# Editing a helical minibinder against a bacterial mRNA interferase

The starting design was a 71-residue minibinder that lay against its target, a bacterial mRNA interferase, using its first and third helices.

Target sequence: MAEIEIWRGDIVLVDLSGALGGEKKNDASIGARPCVVVQNDGGNRASPLTIVAPLNDAKQYKGYPTQVQVTPQDGVQKDCIVDCGHLRNIDRDARIQKWLGRLSAAAMTRVNEALKASLGL

Starting binder sequence: SDDPDLYVQLLVLFNLLYVLLEEKGGDNTEKAKELIKRVKELVSQAMNSNNPEEYREIRKEIRKIIRELLS

Predicted structure:
């Protein structure tokens, strides 16, 4: 099947159910979720796997440094949170169903800081 | 004893190093190339290992490299 070409900062619809392809075990999932691609683009070209951060309902904001608040001005459809505390390693071709958009550069800068926080940096 | 969180953390650390090196630019090119090469070697070792202790040690080394770049 034709693959969806993905780039860091893309917003993609991801099926988070079960484990697929070459992935390690995934947590139980209830279906497809919008996610932000956070893997570098060299890896996105060379690997069947990518790394995504899920988008969560804005109500789930708790002020953690791993949570990034984003709005439609950043490229999402509604106010939500990029959850850099629950990163997923996914099989790109098996899991990515649709390209939804692209996160603003300003939001991705904040995602970089949230990733540092989630890694103890 | 396969820990997906450790594996994902290694991949994210490698990805973050790449992003931070691109943001720094400038005169750090030769140092940056050496650090990227070292991290690629560490990631390769981790991908060929089924030892959780080795994963944790590699993660520590990658964190040290990233912290040097942030300083």
């Amino acid at each position: 099947m034709a693959e969806i070409e993905i780039w860091r900062g893309d917003i993609v619809l991801v099926d988070l159910s079960g484990a697929l392809g070459g992935e390690k075990k995934n947590d139980a999932s209830i279906g497809a979720r919008p996610c932000v691609v956070v893997q570098n683009d060299g890896g996105n070209r060379a690997s069947p796997l990518t790394i995504v951060a899920p988008l969560n309902d804005a109500k789930q904001y708790k002020g953690y440094p791993t949570q990034v608040q984003v709005t439609p001005q950043d490229g999402v459809q509604k106010d939500c949170i990029v959850d850099c505390g629950h990163l997923r390693n996914i099989d790109r071709d098996a899991r990515i169903q649709k390209w939804l958009g692209r996160l603003s550069a300003a939001a991705m800068t904040r995602v970089n800081e949230a990733l540092k926080a989630s890694l103890g940096l | 004893s396969d820990d997906p969180d450790l594996y994902v953390q290694l991949l994210v650390l490698f990805n973050l190093l790449y992003v931070l090196l691109e943001e720094k630019g400038g005169d750090n090119t030769e140092k940056a190339k050496e650090l990227i090469k070292r991290v690629k070697e560490l990631v390769s070792q981790a991908m060929n290992s089924n030892n959780p202790e080795e994963y944790r040690e590699i993660r520590k080394e990658i964190r040290k490299i990233i912290r040097e770049l942030l300083s």

Helix 1 supplied most of the interface. Its Q9, V12 and L13 gathered around target L119, with V12 also reaching target I51 and L87. Binder N15 hydrogen-bonded to target N40, binder L16 and L20 rested against target K116, and binder E23 hydrogen-bonded to target N112. From helix 3, R63, I66 and R67 met the target's last residue, L121.

All structures and outcomes here were computed, and none was measured in an experiment. Each round was compared with the parent, meaning the best design up to that point.

## Round 1: P4E/V8N/Y18I

P4E/V8N/Y18I lowered predicted affinity. All three edits were in helix 1, where P4 had made no lasting contact, V8 had grazed target L87 and N89, and Y18 had leaned on target N40. The variant could not be placed reliably on the target, so there were no new contacts to interpret and no single edit to blame.

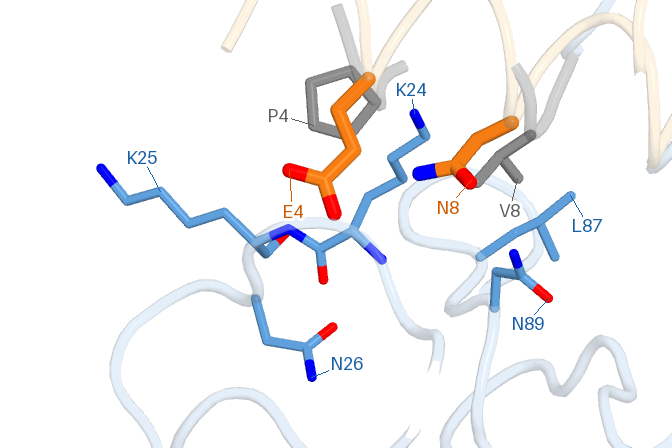
P4E and V8N overlaid on the parent's pose near target K24, K25, L87 and N89, with old side chains gray, new ones orange and target residues blue. In every panel, a dashed line is a polar contact in that particular model; only those that persist from model to model count as bonds in the text.

## Round 2: D2S/V8I/V12A

D2S/V8I/V12A left predicted affinity about the same. Binder position 2 stayed clear of the interface. The larger I8 settled against target L87, while A12 kept target L119 but lost I51 and L87. Elsewhere, binder V19 gained target N40 and binder R67 slipped off target L121. These gains and losses may have canceled, and the starting design remained the parent.

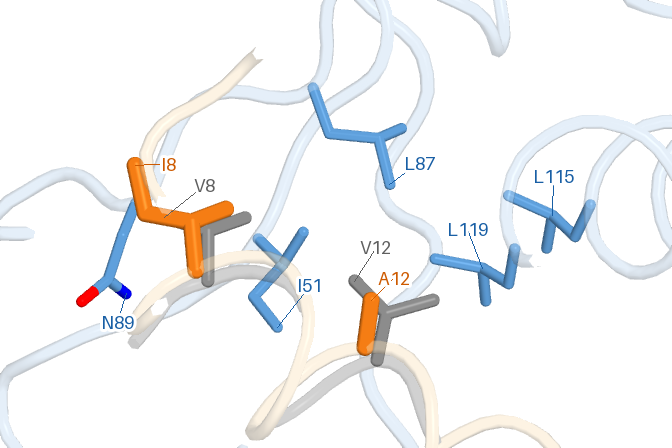
V12A and V8I beside target I51, L87, N89 and L119.

## Round 3: Q9E/E23R/R63P

Q9E/E23R/R63P scored below the parent. Binder Q9 had touched target L119, binder E23 had hydrogen-bonded to target N112, and binder R63 had bonded to the L119 backbone while lying along L121. No dependable pose emerged. Proline was a plausible culprit, since it strains a helix and cannot donate that bond, but the two charge changes could also have contributed.

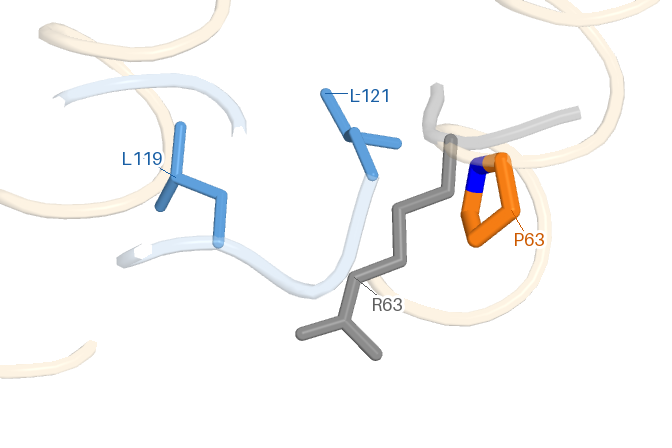
R63P overlaid on the parent's pose, with target L119 and L121.

## Round 4: P4D/N15L/V19Q

P4D/N15L/V19Q was a predicted loss. Binder N15 had rested against target Q39 and hydrogen-bonded to both the backbone and side chain of N40, which leucine's side chain cannot do. Binder V19, formerly against target R8, became polar, and position 4 became acidic. The new pose was uncertain, so the missing amide bonds were only a likely explanation.

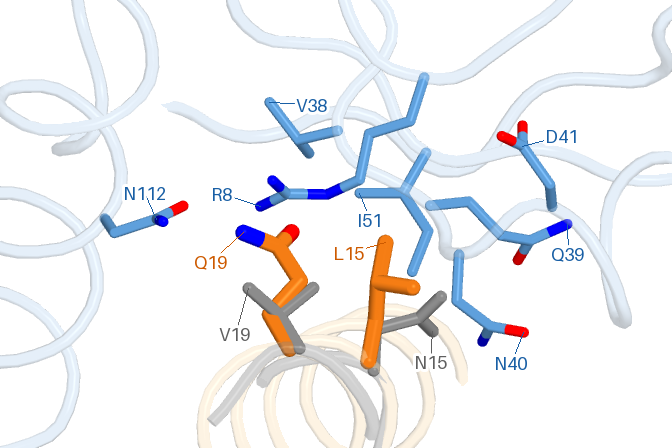
N15L and V19Q superimposed on the parent's pose near target R8, Q39 and N40.

## Round 5: D2L/N15K/I66A

Predicted affinity decreased with D2L/N15K/I66A, and the model found no convincing placement. Binder D2 had been out of contact, but the other edits replaced interface residues. Lysine is longer than N15 and can only donate hydrogen bonds, so it may have suited the target's N40 loop poorly. Alanine also left little of the surface that binder I66 had offered target L121.

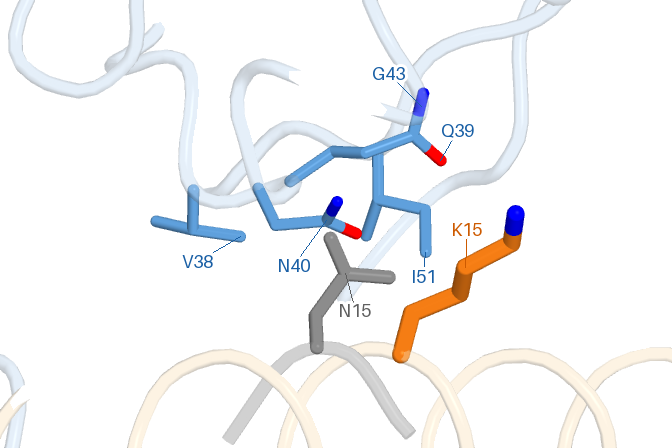
N15K beside target V38, Q39 and N40.

## Round 6: Q9K/L20I/L35M

Q9K/L20I/L35M scored about level with the parent and was not kept. Binder K9 touched target L119 as glutamine had, presumably through the nonpolar stem both share. Binder I20 lost leucine's contact with target K116, binder R67 left target L121, and position 35 in helix 2 remained outside the interface. Neither lost contact appeared essential in this setting.

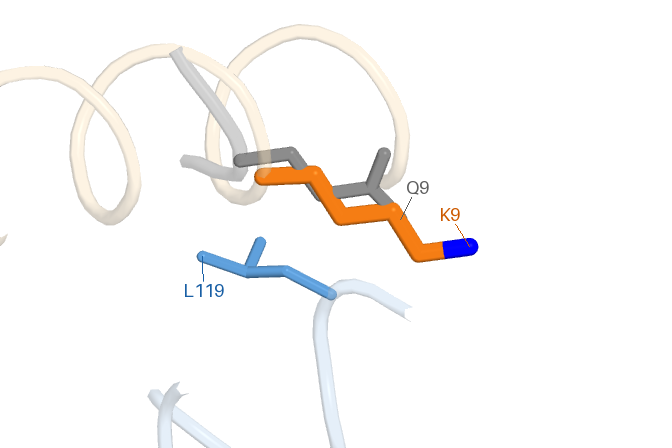
Q9K next to target L119.

## Round 7: V8N

V8N alone was expected to hurt binding. Valine had only brushed target L87 and N89, yet the asparagine variant had no trustworthy pose. Isoleucine had been tolerated here in round 2, so the trouble may have been a polar amide beside nonpolar L87, or asparagine's weak preference for helices. This edit could have been enough to explain round 1.

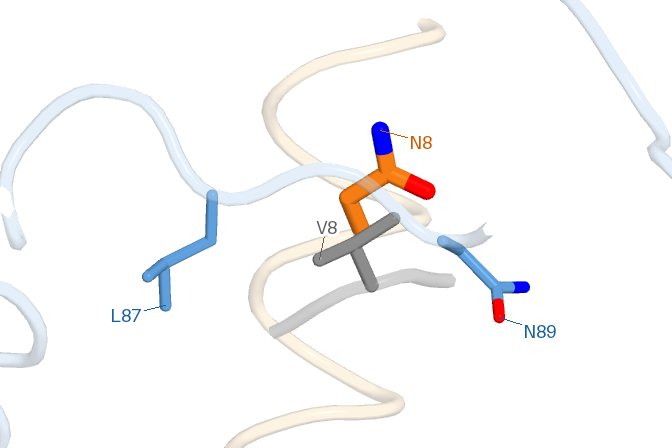
V8N with target L87 and N89.

## Round 8: F14M/Y18G/R67L

Predicted affinity was lower for F14M/Y18G/R67L. Binder F14 had skimmed target N40, binder Y18 had rested on it, and binder R67 had hydrogen-bonded to the backbone of target G120. Leucine cannot make that side-chain bond, and glycine could have loosened helix 1. With the variant's position unresolved, these possibilities could not be separated.

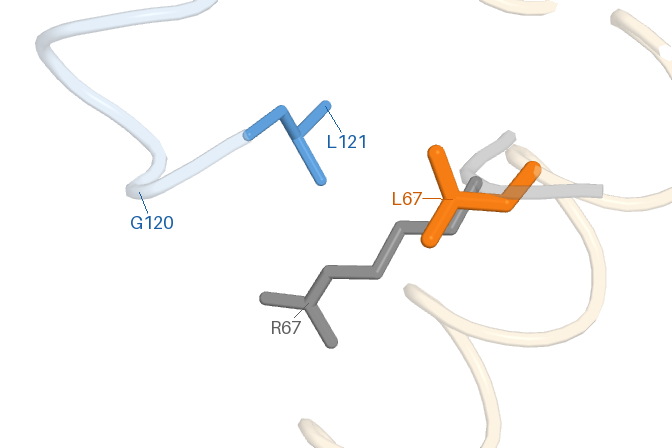
R67L near target G120 and L121.

## Round 9: P4E

On its own, P4E decreased predicted affinity and left the pose in doubt. Binder P4 had no persistent contact with the target, so the contacts did not explain this result. Proline may have helped define the start of helix 1, or another acid may have been unwelcome after binder D2 and D3. Two of the round 1 edits had now proved unfavorable individually.

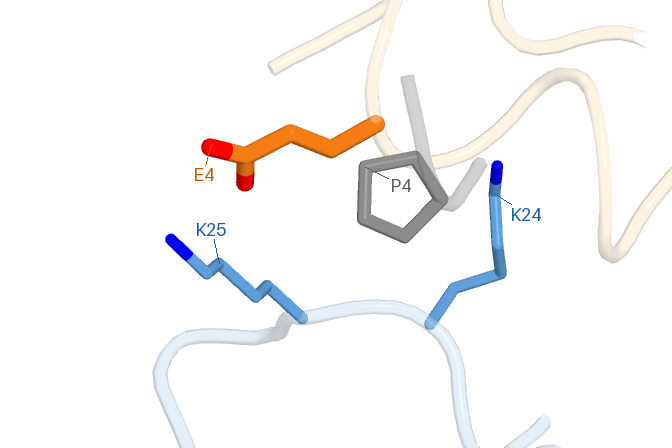
P4E with target K24 and K25.

## Round 10: Y7M/R67K/L70M

Y7M/R67K/L70M came in below the parent. Binder Y7 had lightly touched target L49 and N89. In helix 3, R67 had engaged target G120 and L121, and L70 had lain against target K116. Lysine keeps the charge but lacks arginine's broad hydrogen-bonding head, and methionine is more flexible than leucine. Either might have mattered, though no reliable complex was available to check.

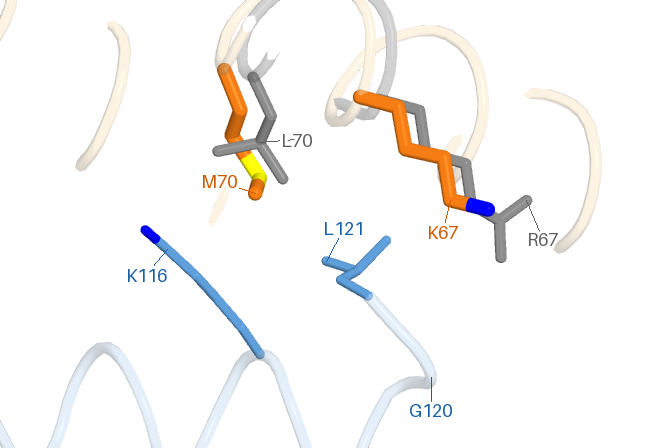
R67K and L70M beside target K116, G120 and L121.

## Round 11: L10I/V12A/R63Q

L10I/V12A/R63Q gave a large predicted gain and became the new parent. Binder position 10 stayed away from the target. A12 held on to target L119 while giving up I51 and L87, and binder N15 now reached target I51. Q63 preserved arginine's hydrogen bond to the target L119 backbone and its contact with L121, although binder R67 no longer lay against L121.

A smaller residue at 12 may have let helix 1 seat better, and glutamine showed that the bond from 63 needed no charge. Still, V12A had also been part of the neutral round 2, and none of these edits was tested alone, so the credit belonged to the set.

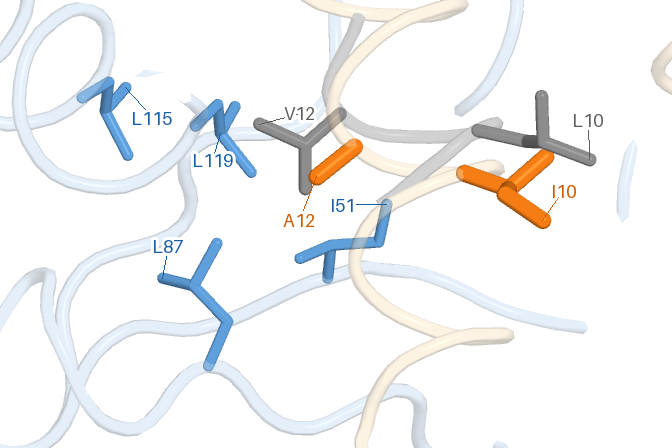
V12A and L10I with target I51, L87, L115 and L119.

## Round 12: Q9W/L16Q/Y55W

Predicted affinity fell sharply with Q9W/L16Q/Y55W. In the new parent, binder Q9 touched target L119, binder L16 sat against target L115 and K116, and binder Y55 hydrogen-bonded to target K24. The edits added a bulky ring, put a polar group on a greasy patch and removed a hydroxyl. Any of these could have been costly, and the variant had no credible pose.

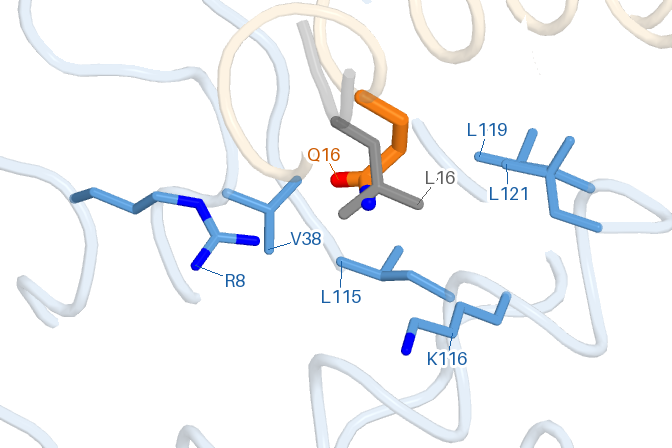
L16Q among target L115, K116, L119 and L121.

## Round 13: Q63Y

Q63Y scored far below the parent. Tyrosine retained the hydrogen bond to the target L119 backbone and the contact with L121, and added packing against L119. Binder N15 gained a bond to target Q39, while binder V8 lost target N89. The contacts hardly accounted for so large a drop. Perhaps a rigid ring fitted the target's tail less easily than flexible glutamine or arginine.

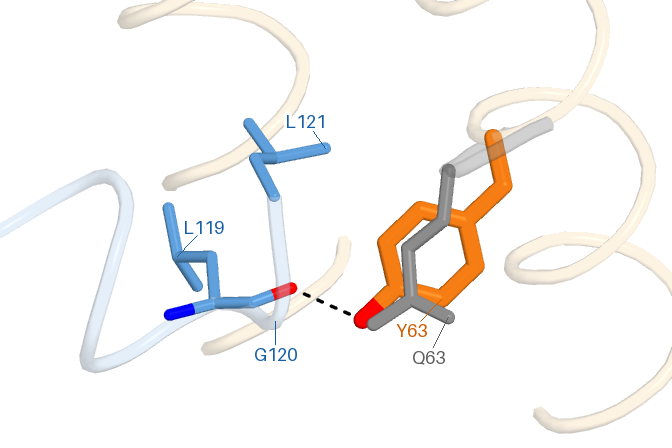
Q63Y against target L119, G120 and L121.

## Round 14: L13F/M47V/I66L

L13F/M47V/I66L was a large predicted loss, with no well-defined pose. Binder L13 had contacted target L119 and L121, binder I66 had met L121 from helix 3, and binder M47 in helix 2 had only grazed target K24. Two edits thus reshaped the surface around L121 while keeping it hydrophobic. Crowding by phenylalanine was a reasonable guess, though that edit was never isolated.

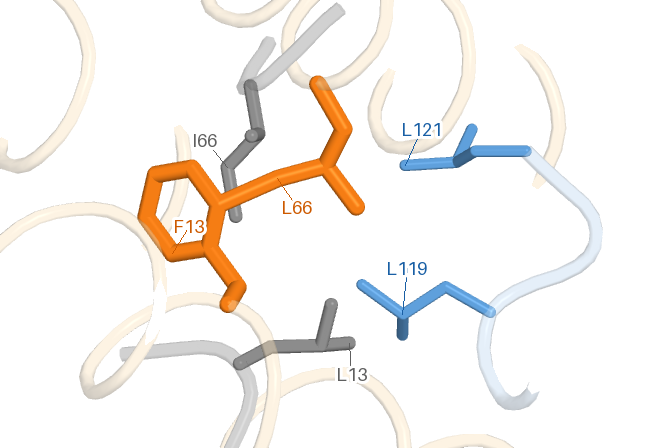
L13F and I66L around target L119 and L121.

## Round 15: Y7W/V8G/Y18P

Predicted affinity was roughly unchanged by Y7W/V8G/Y18P, and the parent stayed. Binder W7 lost tyrosine's contact with target K24, G8 lost valine's contacts with target L87, R88 and N89, and P18 only brushed target N40. Binder N15 gained a backbone hydrogen bond to target N40, but binder Q9 and L16 left target L119 and K116, respectively, and binder E23 approached the like-charged target E113.

That was surprising for glycine and proline within a helix, and the contacts did not explain it. It suggested that the V8N loss had involved something asparagine introduced, beyond the removal of valine.

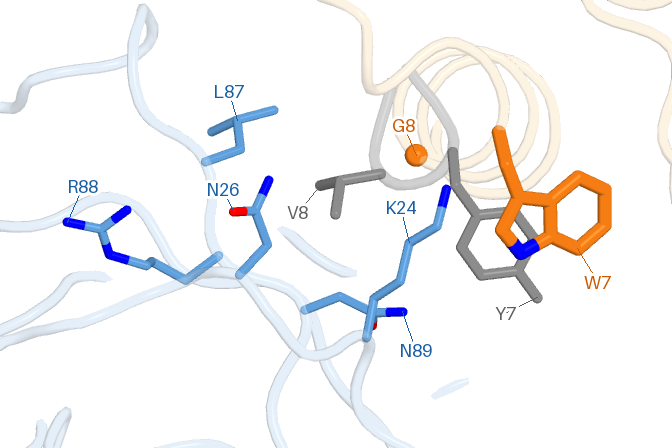
V8G and Y7W near target K24, L87, R88 and N89.

## Round 16: Q9F

Q9F lowered predicted affinity. Phenylalanine touched target L119 just as glutamine had, binder L16 also reached L119, and binder D2 gained a salt bridge with target K24. The added contacts gave no account of the loss. Together with the tolerated lysine and the unfavorable tryptophan combination, the result hinted that position 9 disliked aromatic bulk.

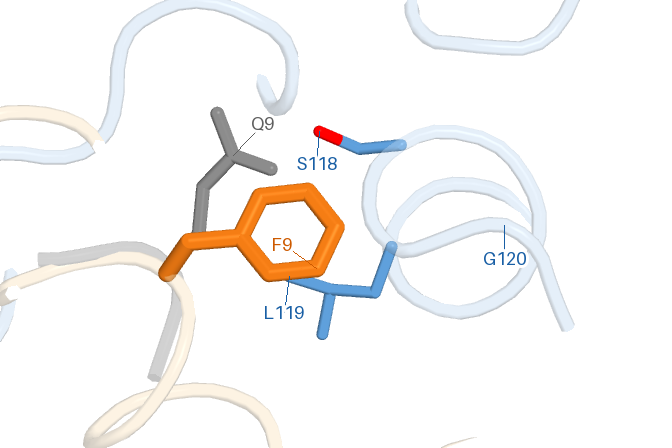
Q9F beside target S118, L119 and G120.

## Round 17: Y18I

Y18I increased predicted affinity and was carried forward. Isoleucine rested on target N40 as tyrosine had, while nearby binder N15 traded its contact with target I51 for a hydrogen bond to the backbone of target V38. The more compact side chain may have let N15 settle better against this loop. In round 1, on the earlier parent, the same edit had accompanied two that were unfavorable alone, so any benefit could have been masked.

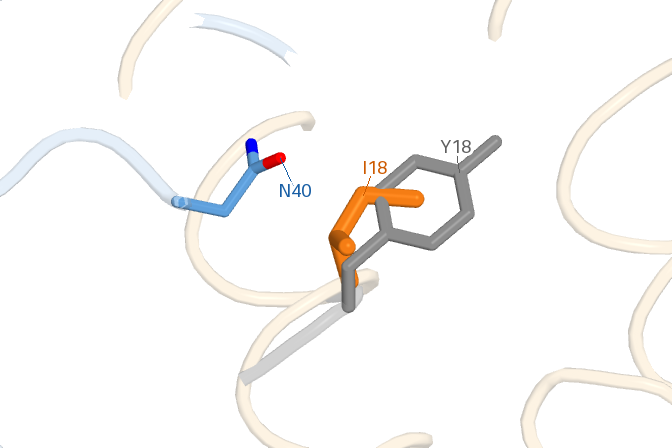
Y18I next to target N40.

## Round 18: L11D

Predicted affinity was far lower with L11D. Binder L11 had lain against target N89, whereas aspartate hydrogen-bonded to N89 and touched target I51. Binder N15 returned to I51 and lost its bond to the target V38 backbone. Stripping water from a charge beside nonpolar I51 probably cost more than the new hydrogen bond repaid.

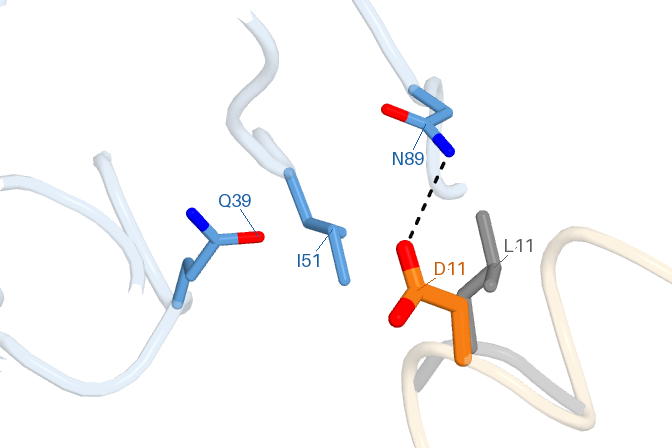
L11D with target Q39, I51 and N89.

## Round 19: I66V

I66V made essentially no difference to predicted affinity and was not kept. Valine in helix 3 contacted target L121 just as isoleucine had. Both are hydrophobic and branched at the beta carbon, and isoleucine's extra carbon apparently added little.

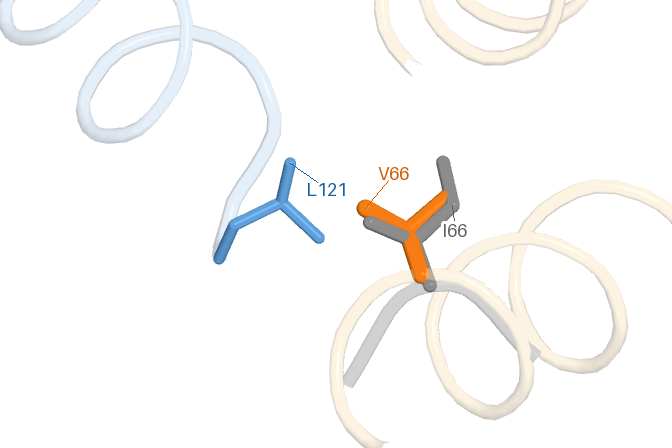
I66V against target L121.

## The final design

The best design overall came from round 17 and carried L10I/V12A/Y18I/R63Q. It scored far above the starting design, and its interface was predicted with confidence.

Final binder sequence: SDDPDLYVQILALFNLLIVLLEEKGGDNTEKAKELIKRVKELVSQAMNSNNPEEYREIRKEIQKIIRELLS

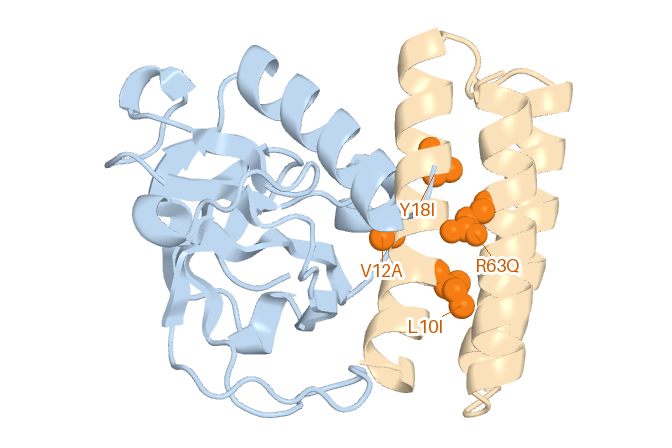
The whole final complex, with the target pale blue, the binder pale orange and the side chains that differ from the start as orange spheres.

## What this target wants from a binder

The predictions favored a close-fitting, largely aliphatic surface around the target's C-terminal end. Binder A12 and L13 met target L119, binder L13 and I66 met L121, and binder L16 and L70 covered the L115 and K116 patch. Valine served equally well at 66. Flexible polar residues suited the rim, with binder Q9 against target L119, Q63 bonding to its backbone, R67 to the G120 backbone and E23 to N112.

At the target's V38 to N40 loop, the predictions favored a hydrogen-bonding asparagine at binder position 15, flanked by nonpolar L11 and I18. Isoleucine at 18 was the only improvement shown by a single edit. The support for A12, Q63 and the noncontacting I10 came as a set, and N15, L13, L16 and R67 were only ever replaced alongside other residues.

The clearest things to avoid, each predicted to hurt on its own, were phenylalanine at binder position 9, tyrosine at 63, aspartate at 11, asparagine at 8 and glutamate at 4. Several of these added contacts and still scored lower, so the predictions favored side chains matched to their surroundings in size and polarity over those that simply touched more of the target.